The target is a DUF7673 family protein from the Comamonadaceae, and the sequence used here may be a single domain of it. The binding site combines helical surface and neighbouring loops, with a nonpolar patch bordered by polar and charged side chains.

Target sequence: MRPWHPTAEQLDALAKLWQLGQGDSSGEKAAAKLLLGLYNGRRFPFDLTDLRLLDEANLARALLVLEMDARPRQEVHELLGMIFQHPRGHFGDEFEWRAYELRLKGRTKKAFLPERARLCPVERV

Starting design, a 70-residue minibinder: SEDDEALMRELEEAVERVRRERAAGRPVDRVLYRVLYAQYRQVVETNPDEGNREEAREIVAELERIRAEQ

Predicted starting complex, target first:
């Protein structure tokens, strides 16, 4: 029987993939696109072959996160908000900024985003 | 409950990893620290079992001491 809430290992994998996904390499963008797909798969469909861009450790993290989010009780942006103690309790604006930066289909218009300085930086939490 | 007991066991296993890394003199994994801190804070604030809340408060204090060292 699967636990009804995420394990520490699954949350660690989620947070580390979020941090990785803030970079500009193909593997880093793949991590960002994976999490965007879990955040909103209709707006940000994920190409499964991008998993091939992840090294062994980050592929293992991706698989843990996929298992965690298969039957979710909380969304990935809410879990990240909990982990990093986001002032609004979730990473919604952070996901929307990342989608905008990556120019994904269904991206948010820049005019609807908060100032970048108000985002929750990874190193601050 | 059974879910609460499984949660507390799983959290304890992860804390033991942090303790082992600290004892070995290695820098504590900042992300894992953040995850554990958040999960134990949630136990303190919301868990219905006073024994679980008391245990979690002790672990939170331990984690805060570990952070202060880093």
């Amino acid at each position: 029987m699967r636990p009804w809430h995420p394990t520490a290992e699954q949350l660690d994998a989620l947070a580390k993939l979020w941090q990785l996904g803030q970079g500009d390499s193909s593997g880093e963008k793949a991590a960002a696109k994976l999490l965007l797909g879990l955040y909103n798969g209709r707006r940000f469909p994920f190409d499964l072959t991008d998993l091939r861009l992840l090294d062994e450790a980050n592929l293992a993290r991706a698989l843990l996160v996929l298992e965690m989010d298969a039957r979710p009780r909380q969304e990935v942006h809410e879990l990240l908000g909990m982990i990093f103690q986001h002032p609004r309790g979730h990473f919604g604006d952070e996901f929307e900024w990342r989608a905008y930066e990556l120019r994904l289909k269904g991206r948010t218009k820049k005019a609807f985003l908060p100032e970048r300085a108000r985002l929750c930086p990874v190193e601050r939490v | 409950s059974e879910d609460d007991e499984a949660l507390m066991r799983e959290l304890e296993e992860a804390v033991e990893r942090v303790r082992r890394e600290r004892a070995a003199g290695r820098p504590v994994d900042r992300v894992l620290y953040r995850v554990l801190y958040a999960q134990y804070r949630q136990v303190v604030e919301t868990n219905p079992d006073e024994g679980n809340r008391e245990e979690a408060r002790e672990i939170v204090a331990e984690l805060e001491r570990i952070r202060a060292e880093q």

All structures and effects here come from computation, not from experiment. A script chooses the edits, and each step applies them to the current lead, the best design so far. Residues belong to the binder unless marked as the target's.

## Step 1: positions 10, 35 and 39

The edits are glutamate 10 to lysine, valine 35 to phenylalanine and glutamine 39 to methionine. Glu10, in the first helix, lies against target Thr7. In the second helix, Val35 nestles among target Ala8, Leu11, Asp12 and Ile83, while Gln39 touches target Ala8 and Leu11.

The model predicts severely impaired binding and finds no reliable placement for the binder. A phenyl ring may be too large for the space valine fills, but any of the edits could be responsible.

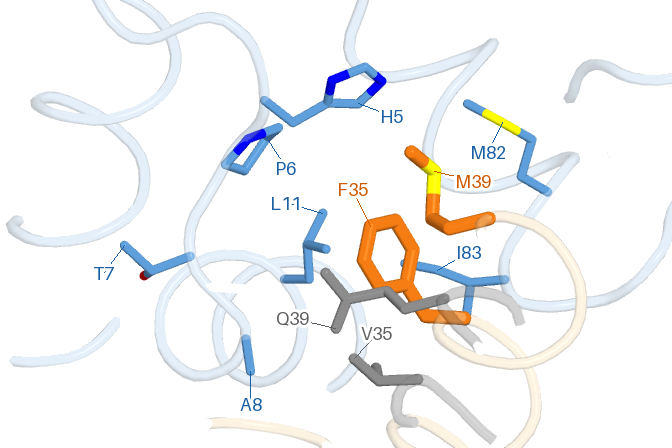
Valine 35 to phenylalanine and glutamine 39 to methionine near target Ala8, Leu11 and Ile83, with old side chains gray, new ones orange and target residues blue. The close-ups each come from a single predicted structure, whose polar contacts are dashed; the discussion ignores those that don't recur across predictions.

## Step 2: positions 29 and 42

Aspartate 29 changes to glutamate and glutamine 42 to alanine. Asp29, in the loop before the second helix, forms a salt bridge with target Lys16 close to the like-charged target Asp12. Gln42 grazes target Met82.

Predicted binding moves sharply downward, again without a trustworthy complex. The longer acid might fit poorly between the target's charges, or alanine might leave a gap.

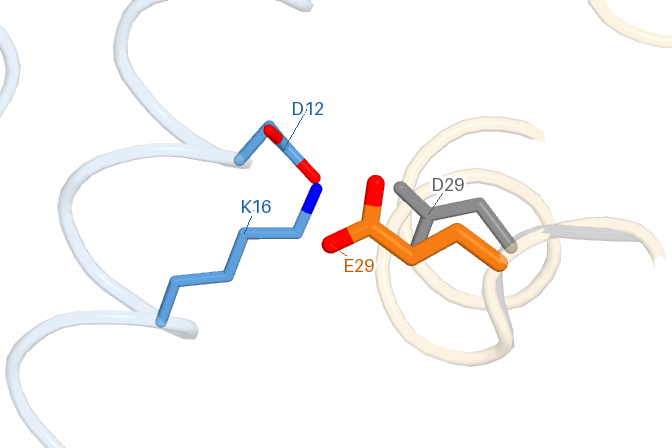
Aspartate 29 to glutamate beside target Asp12 and Lys16, with the variant overlaid on the earlier pose.

## Step 3: positions 3, 32 and 39

This step changes aspartate 3 to glutamate, leucine 32 to phenylalanine and glutamine 39 to methionine. Asp3 brushes target Trp4 and His5. Leu32 rests on target Asp12 and hydrogen-bonds to it through the backbone, while Gln39 meets target Ala8 and Leu11.

The variant is predicted to bind more strongly and becomes the current lead. Phe32 keeps leucine's contacts and adds target Ala8, Met39 covers the same residues as glutamine, and Glu3 just reaches target Arg73. Gln42 also settles onto target Met82. Better nonpolar coverage is a plausible reason, though no edit can be credited alone.

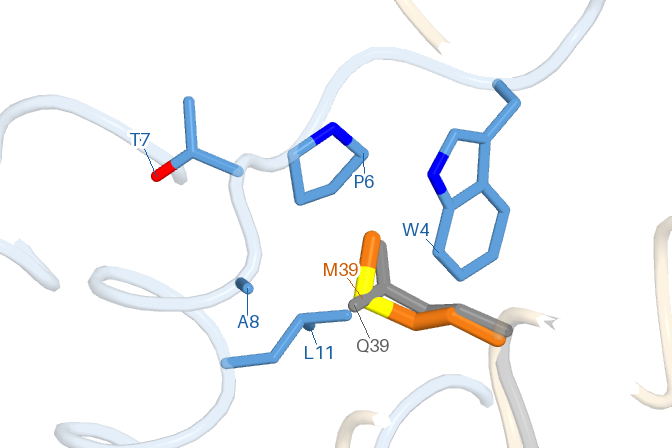
Glutamine 39 to methionine near target Thr7, Ala8 and Leu11.

## Step 4: positions 8, 35 and 39

The edits are methionine 8 to leucine, valine 35 to isoleucine and methionine 39 to tyrosine. Met8 has no lasting target contact, while Val35 and Met39 share target Ala8 and Leu11.

With these edits, the modelled binder holds the target far more loosely. Ile35 keeps valine's partners, and Tyr39 trades target Ala8 for a hydrogen bond to the backbone of target Pro6. Arg34 gains a salt bridge to target Glu123, but Phe32 loses its hydrogen bond, and Ala38 and Gln42 lose packing. The extra bulk may wedge the helix away.

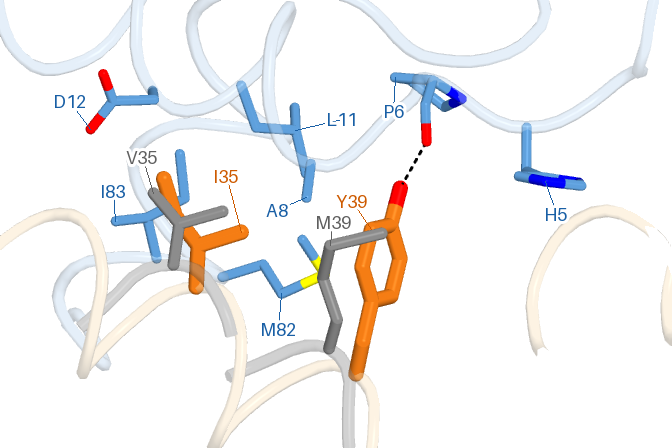
Valine 35 to isoleucine and methionine 39 to tyrosine near target Pro6, Leu11 and Ile83.

## Step 5: positions 34, 37 and 48

Arginine 34 changes to tyrosine, tyrosine 37 to aspartate and proline 48 to tyrosine. Arg34 lies along target Ile83, Phe84 and Gln85, hydrogen-bonding to the first's backbone and to the last. Tyr37 skims target Gln85, and Pro48 sits in a loop without target contact.

Predicted binding trails the current lead's by a wide margin. Tyr34 retains only target Phe84, and Phe32 loses its hydrogen bond, although Asp37 bonds to target Gln85 and Arg41 to the backbone of target Met82. A rigid ring at 34 or a loosened loop at 48 could contribute.

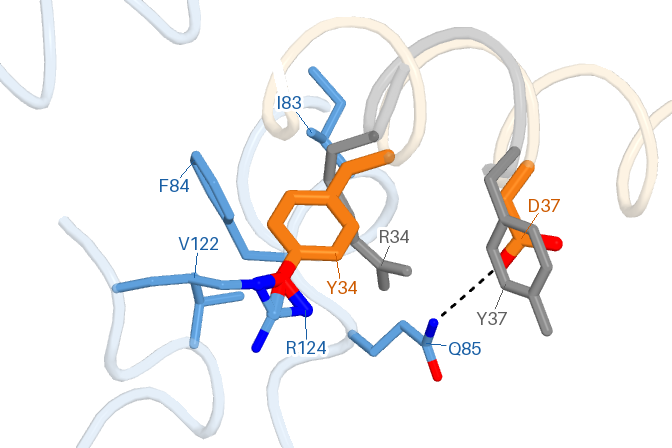
Arginine 34 to tyrosine and tyrosine 37 to aspartate beside target Ile83, Phe84 and Gln85.

## Step 6: positions 4 and 7

The edits are aspartate 4 to glutamine and leucine 7 to tyrosine. Neither first-helix residue touches the target consistently in the current lead.

The model reports essentially unaltered binding, so the lead stays. Tyr7 leans on target His5, while Gln4 finds no partner. This peripheral contact apparently adds little.

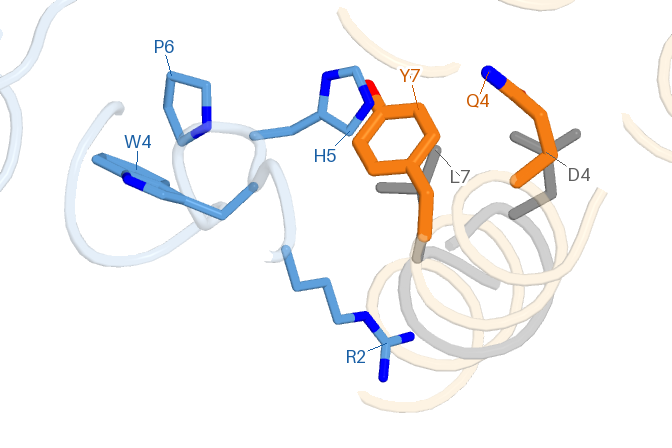
Leucine 7 to tyrosine and aspartate 4 to glutamine near target Trp4 and His5.

## Step 7: positions 3, 31 and 39

Glutamate 3 changes to tyrosine, valine 31 to tryptophan and methionine 39 to phenylalanine. Glu3 lightly touches target Trp4, His5 and Arg73. Val31 sits against target Ala15 and Lys16, and Met39 against target Ala8 and Leu11.

The predicted direction is steeply downward, with no dependable binding position. Tryptophan may overfill valine's space, and a ring at 39 may fit less well than flexible methionine.

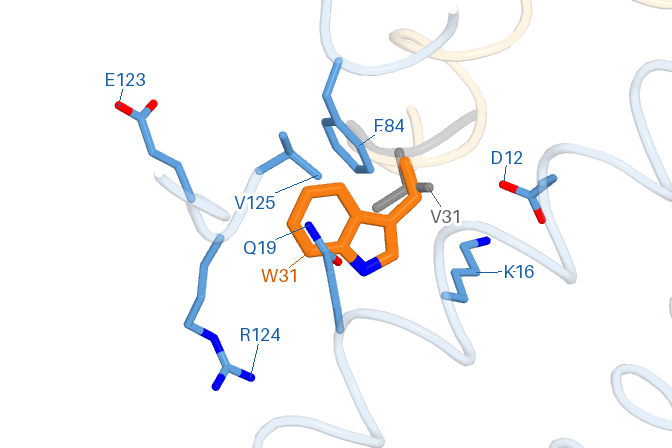
Valine 31 to tryptophan near target Asp12, Lys16 and Gln19, with the variant overlaid on the earlier pose.

## Step 8: positions 10, 34 and 36

The edits are glutamate 10 to aspartate, arginine 34 to leucine and leucine 36 to asparagine. Glu10 now only grazes target Thr7, Arg34 spans target Ile83 to Gln85, and Leu36 has no target partner.

The variant is expected to bind about as strongly and is not kept. Asp10 hydrogen-bonds to target His5, Leu34 touches only target Phe84, and Val31 picks up target Asp12. Either arginine's hydrogen bonds are dispensable or the gains offset them, so their loss alone is unlikely to explain step 5.

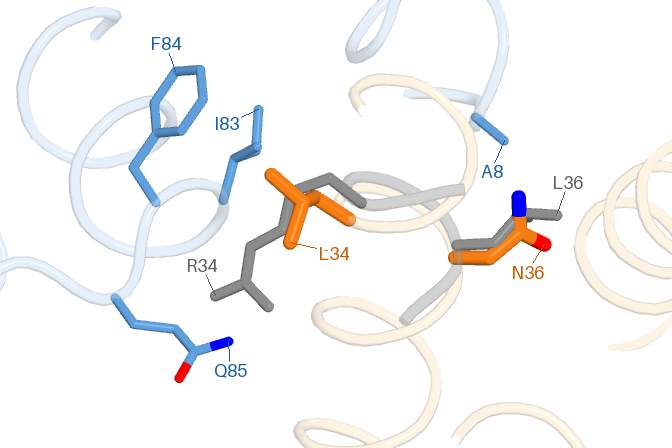
Arginine 34 to leucine and leucine 36 to asparagine, with target Ala8, Ile83, Phe84 and Gln85.

## Step 9: positions 7, 14 and 42

Leucine 7 changes to histidine, alanine 14 to leucine and glutamine 42 to glutamate. Leu7 lacks a stable contact, Ala14 brushes target Ala8, and Gln42 rests on target Met82.

Once these edits are made, predicted binding is much looser. His7 meets target His5, and Leu14 gains nothing. Glu42 only skims target His5 and Met82, and Phe32 leaves target Ala8. A charge may be unwelcome beside nonpolar methionine, or the larger Leu14 may displace Phe32.

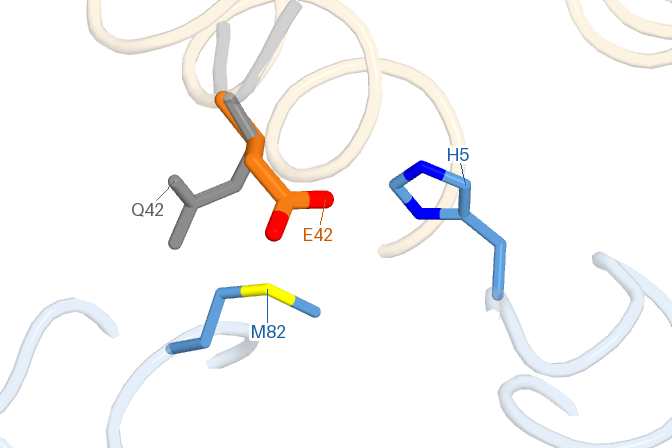
Glutamine 42 to glutamate near target His5 and Met82.

## Step 10: positions 17 and 30

The edits are arginine 17 to histidine and arginine 30 to glutamine. Arg17 makes no regular target contact, while Arg30 lies against target Val125.

Computed binding falls far short of the current lead's. The binder shifts, and neither new residue engages the target. Glu10 gains a salt bridge to target Arg73, but Asp29 and Val31 both lose target Lys16. The positive charges may have helped orient the binder.

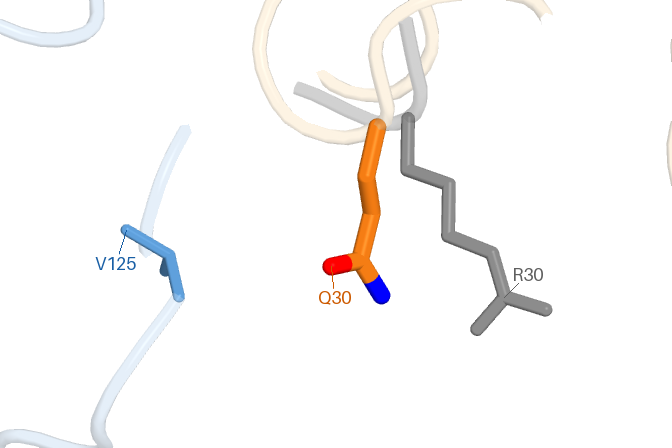
Arginine 30 to glutamine near target Val125, with the old binder overlaid on the new pose.

## Step 11: positions 10 and 31

Glutamate 10 changes to asparagine and valine 31 to threonine. Glu10 makes glancing contact with target Thr7, and Val31 lies against target Ala15 and Lys16.

The model predicts improved binding, and this variant becomes the current lead. Asn10 rests on target Thr7 and hydrogen-bonds to target Glu9 and the backbone of target Ala8. Thr31 keeps valine's packing and adds a hydrogen bond to target Gln19. Both may help, since a neutral amide can donate hydrogen bonds where an acid cannot, and threonine supplies a hydroxyl in valine's shape.

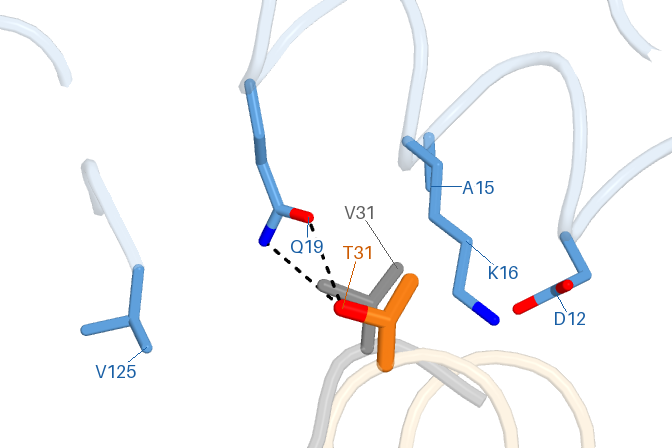
Valine 31 to threonine beside target Ala15, Lys16 and Gln19.

## Step 12: positions 14, 30 and 52

The edits are alanine 14 to glycine, arginine 30 to lysine and asparagine 52 to aspartate. Ala14 and Arg30 lightly touch target Ala8 and Val125 respectively. Asn52, in the third helix, has no target partner.

Predicted binding moves in neither direction, and the lead is retained. None of the new residues holds a target contact, so those light touches seem expendable. Unlike the glutamine of step 10, lysine preserves the charge at 30, which may matter.

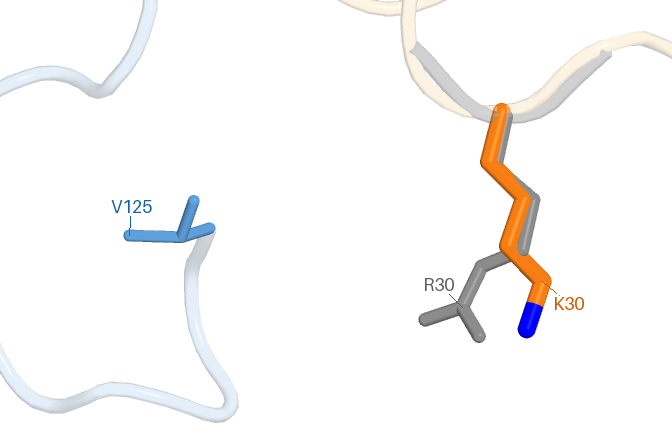
Arginine 30 to lysine near target Val125.

## Step 13: positions 4 and 21

Aspartate 4 changes to asparagine and glutamate 21 to lysine. Neither has a persistent target contact.

The variant probably binds about as strongly, by the model's estimate, and is set aside. The new side chains also stay clear of the target, which may be why even a charge reversal is tolerated.

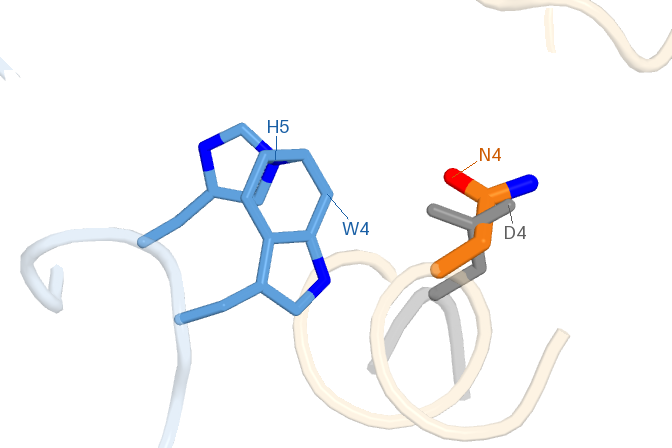
Aspartate 4 to asparagine near target Trp4 and His5.

## Step 14: positions 21, 33 and 52

The edits are glutamate 21 to lysine, tyrosine 33 to histidine and asparagine 52 to aspartate. None of these residues regularly touches the target.

With them in place, the binder is predicted to hold far more loosely. It docks differently, though the edited positions still make no contact, so the contacts offer no explanation. Lys21 and Asp52 were each tolerated earlier, which casts suspicion on His33. Tyrosine there may support the binding helix.

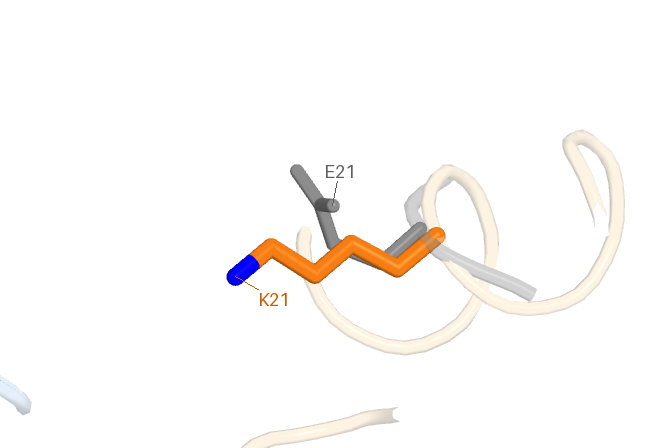
Glutamate 21 to lysine, with the old binder overlaid on the new pose and no target residue close enough to draw.

## Step 15: positions 4 and 10

Aspartate 4 changes to phenylalanine and asparagine 10 to glutamine. Asp4 has no partner, while Asn10 engages target Thr7, Ala8 and Glu9.

Modelled binding trails that of the current lead. Phe4 makes no contact, and Gln10 keeps target Thr7 and Ala8 but loses the hydrogen bond to target Glu9. One extra methylene probably misplaces the amide.

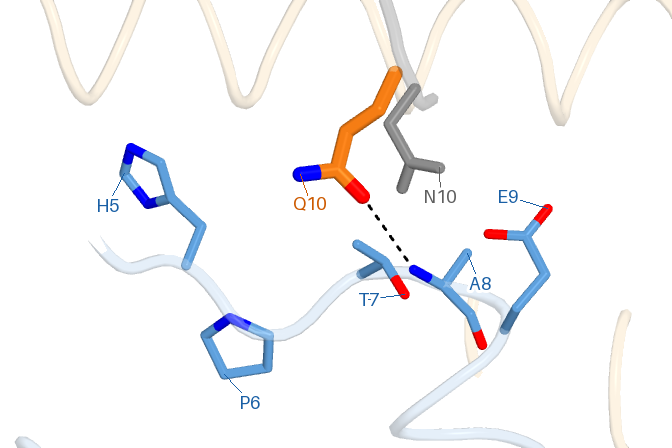
Asparagine 10 to glutamine beside target Thr7, Ala8 and Glu9.

## Step 16: positions 10 and 37

The edits are asparagine 10 to lysine and tyrosine 37 to phenylalanine. Asn10 holds its hydrogen bonds to target Ala8 and Glu9, and Tyr37 grazes target Gln85.

The model indicates greatly impaired binding. Lys10 gives up those bonds for the backbone of target His5, resting on target Pro6 and Thr7, while Phe37 loses contact. Arg17 and Arg41 gain partners, but Phe32, Arg34 and Ala38 each lose an interaction. The long lysine may disturb how the binder sits.

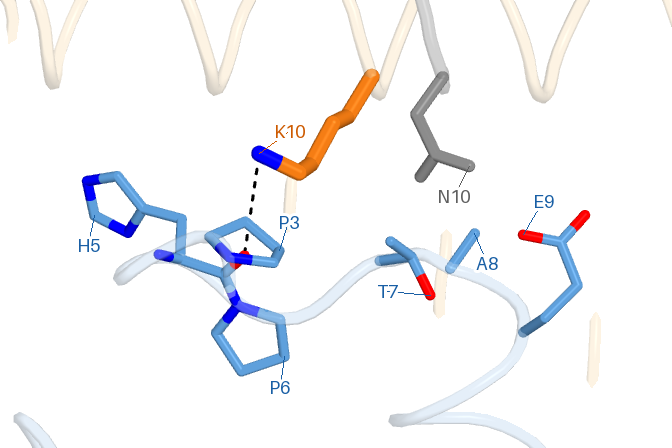
Asparagine 10 to lysine near target His5, Pro6, Thr7, Ala8 and Glu9.

## Step 17: positions 10 and 32

Asparagine 10 changes to glutamate and phenylalanine 32 to leucine, both as in the starting design. Asn10 contacts target Thr7, Ala8 and Glu9, and Phe32 covers target Ala8 and Asp12.

Predicted binding moves downward. Glu10 touches target Thr7 without hydrogen bonds, Leu32 no longer reaches target Ala8, and Leu7 slips off target His5. This suggests that at least one of Asn10 and Phe32 contributes to the earlier gains.

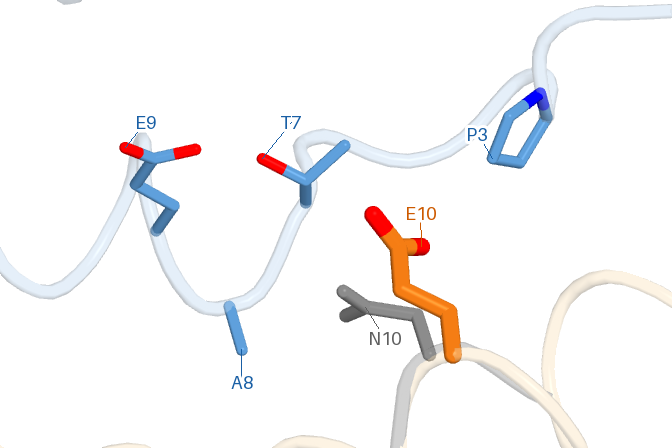
Asparagine 10 to glutamate near target Thr7, Ala8 and Glu9.

## Step 18: positions 34, 35 and 37

The edits are arginine 34 to tyrosine, valine 35 to leucine and tyrosine 37 to valine. In this lead, Arg34 lies on target Ile83 and Phe84 and forms a salt bridge with target Glu123. Val35 fills its niche by target Leu11, and Tyr37 skims target Gln85.

The variant is expected to bind far less strongly, and no convincing complex emerges. Crowding is plausible, since Tyr34 and larger residues at 35 have both accompanied steep losses before.

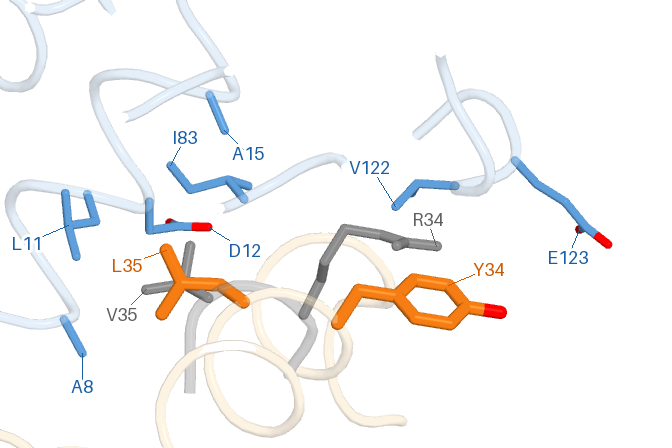
Valine 35 to leucine and arginine 34 to tyrosine near target Leu11, Ile83 and Glu123.

## Step 19: positions 2 and 35

Glutamate 2 changes to aspartate and valine 35 to glycine. Glu2 has no target partner, while Val35 contacts target Ala8, Leu11, Asp12 and Ile83.

With these edits, predicted binding is much looser. Asp2 makes no contact, and Gly35 only just meets target Leu11 and Ile83. Thr31 and Phe32 gain some packing, but Asn10 loses its contacts. Glycine probably leaves a cavity and may weaken the helix.

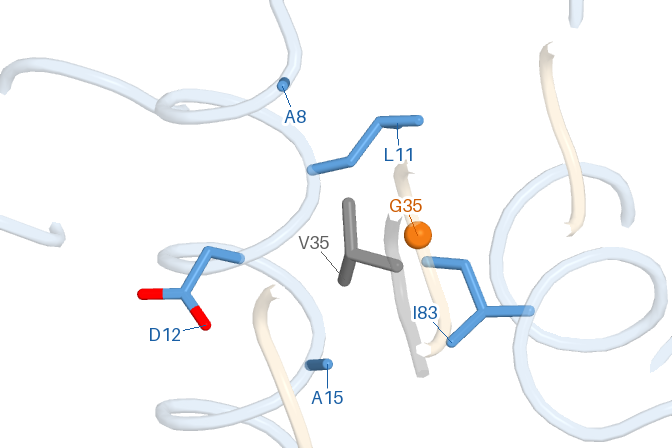
Valine 35 to glycine among target Ala8, Leu11, Asp12 and Ile83.

## The resulting design

The best design is the step 11 lead, carrying Glu3, Phe32 and Met39 from step 3 along with Asn10 and Thr31. It is predicted to bind far better than the start, with a confidently modelled interface.

Final sequence: SEEDEALMRNLEEAVERVRRERAAGRPVDRTFYRVLYAMYRQVVETNPDEGNREEAREIVAELERIRAEQ

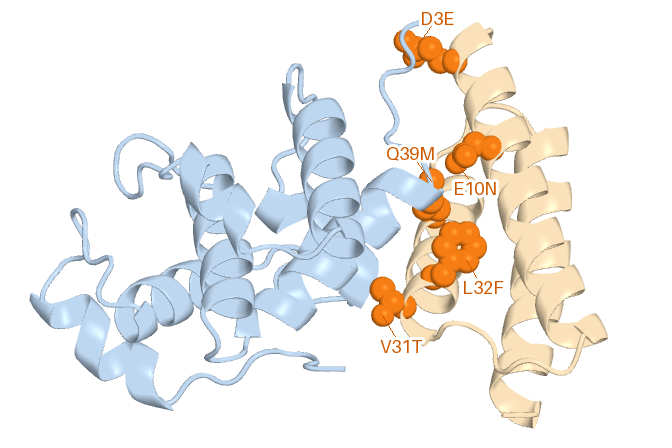
The final complex, with the target pale blue, the binder pale orange and side chains that differ from the start as orange spheres.

## What this target wants

The predictions favor a close-fitting, largely nonpolar face on the binder's second helix. Val35 sits at its centre, against target Ala8, Leu11, Asp12 and Ile83. Around it, Phe32 covers target Ala8 and Asp12, flexible Met39 covers target Thr7, Ala8 and Leu11, and Ala38 and neutral Gln42 meet target Met82.

At the rim, they favor short polar side chains, with Asn10 bonding to target Ala8 and Glu9, and Thr31 to target Gln19. Salt bridges join Glu3 to target Arg73, Asp29 to target Lys16 and Arg34 to target Glu123, though the last position can tolerate leucine.

The predictions argue against enlarging or removing the side chain at 35, against aromatic rings at 31, 34 or 39, and against lengthening Asn10. They also suggest keeping Tyr33 and a positive charge at 30. Because every step combines edits, these preferences remain inferences, but together they favor precise fit over added bulk.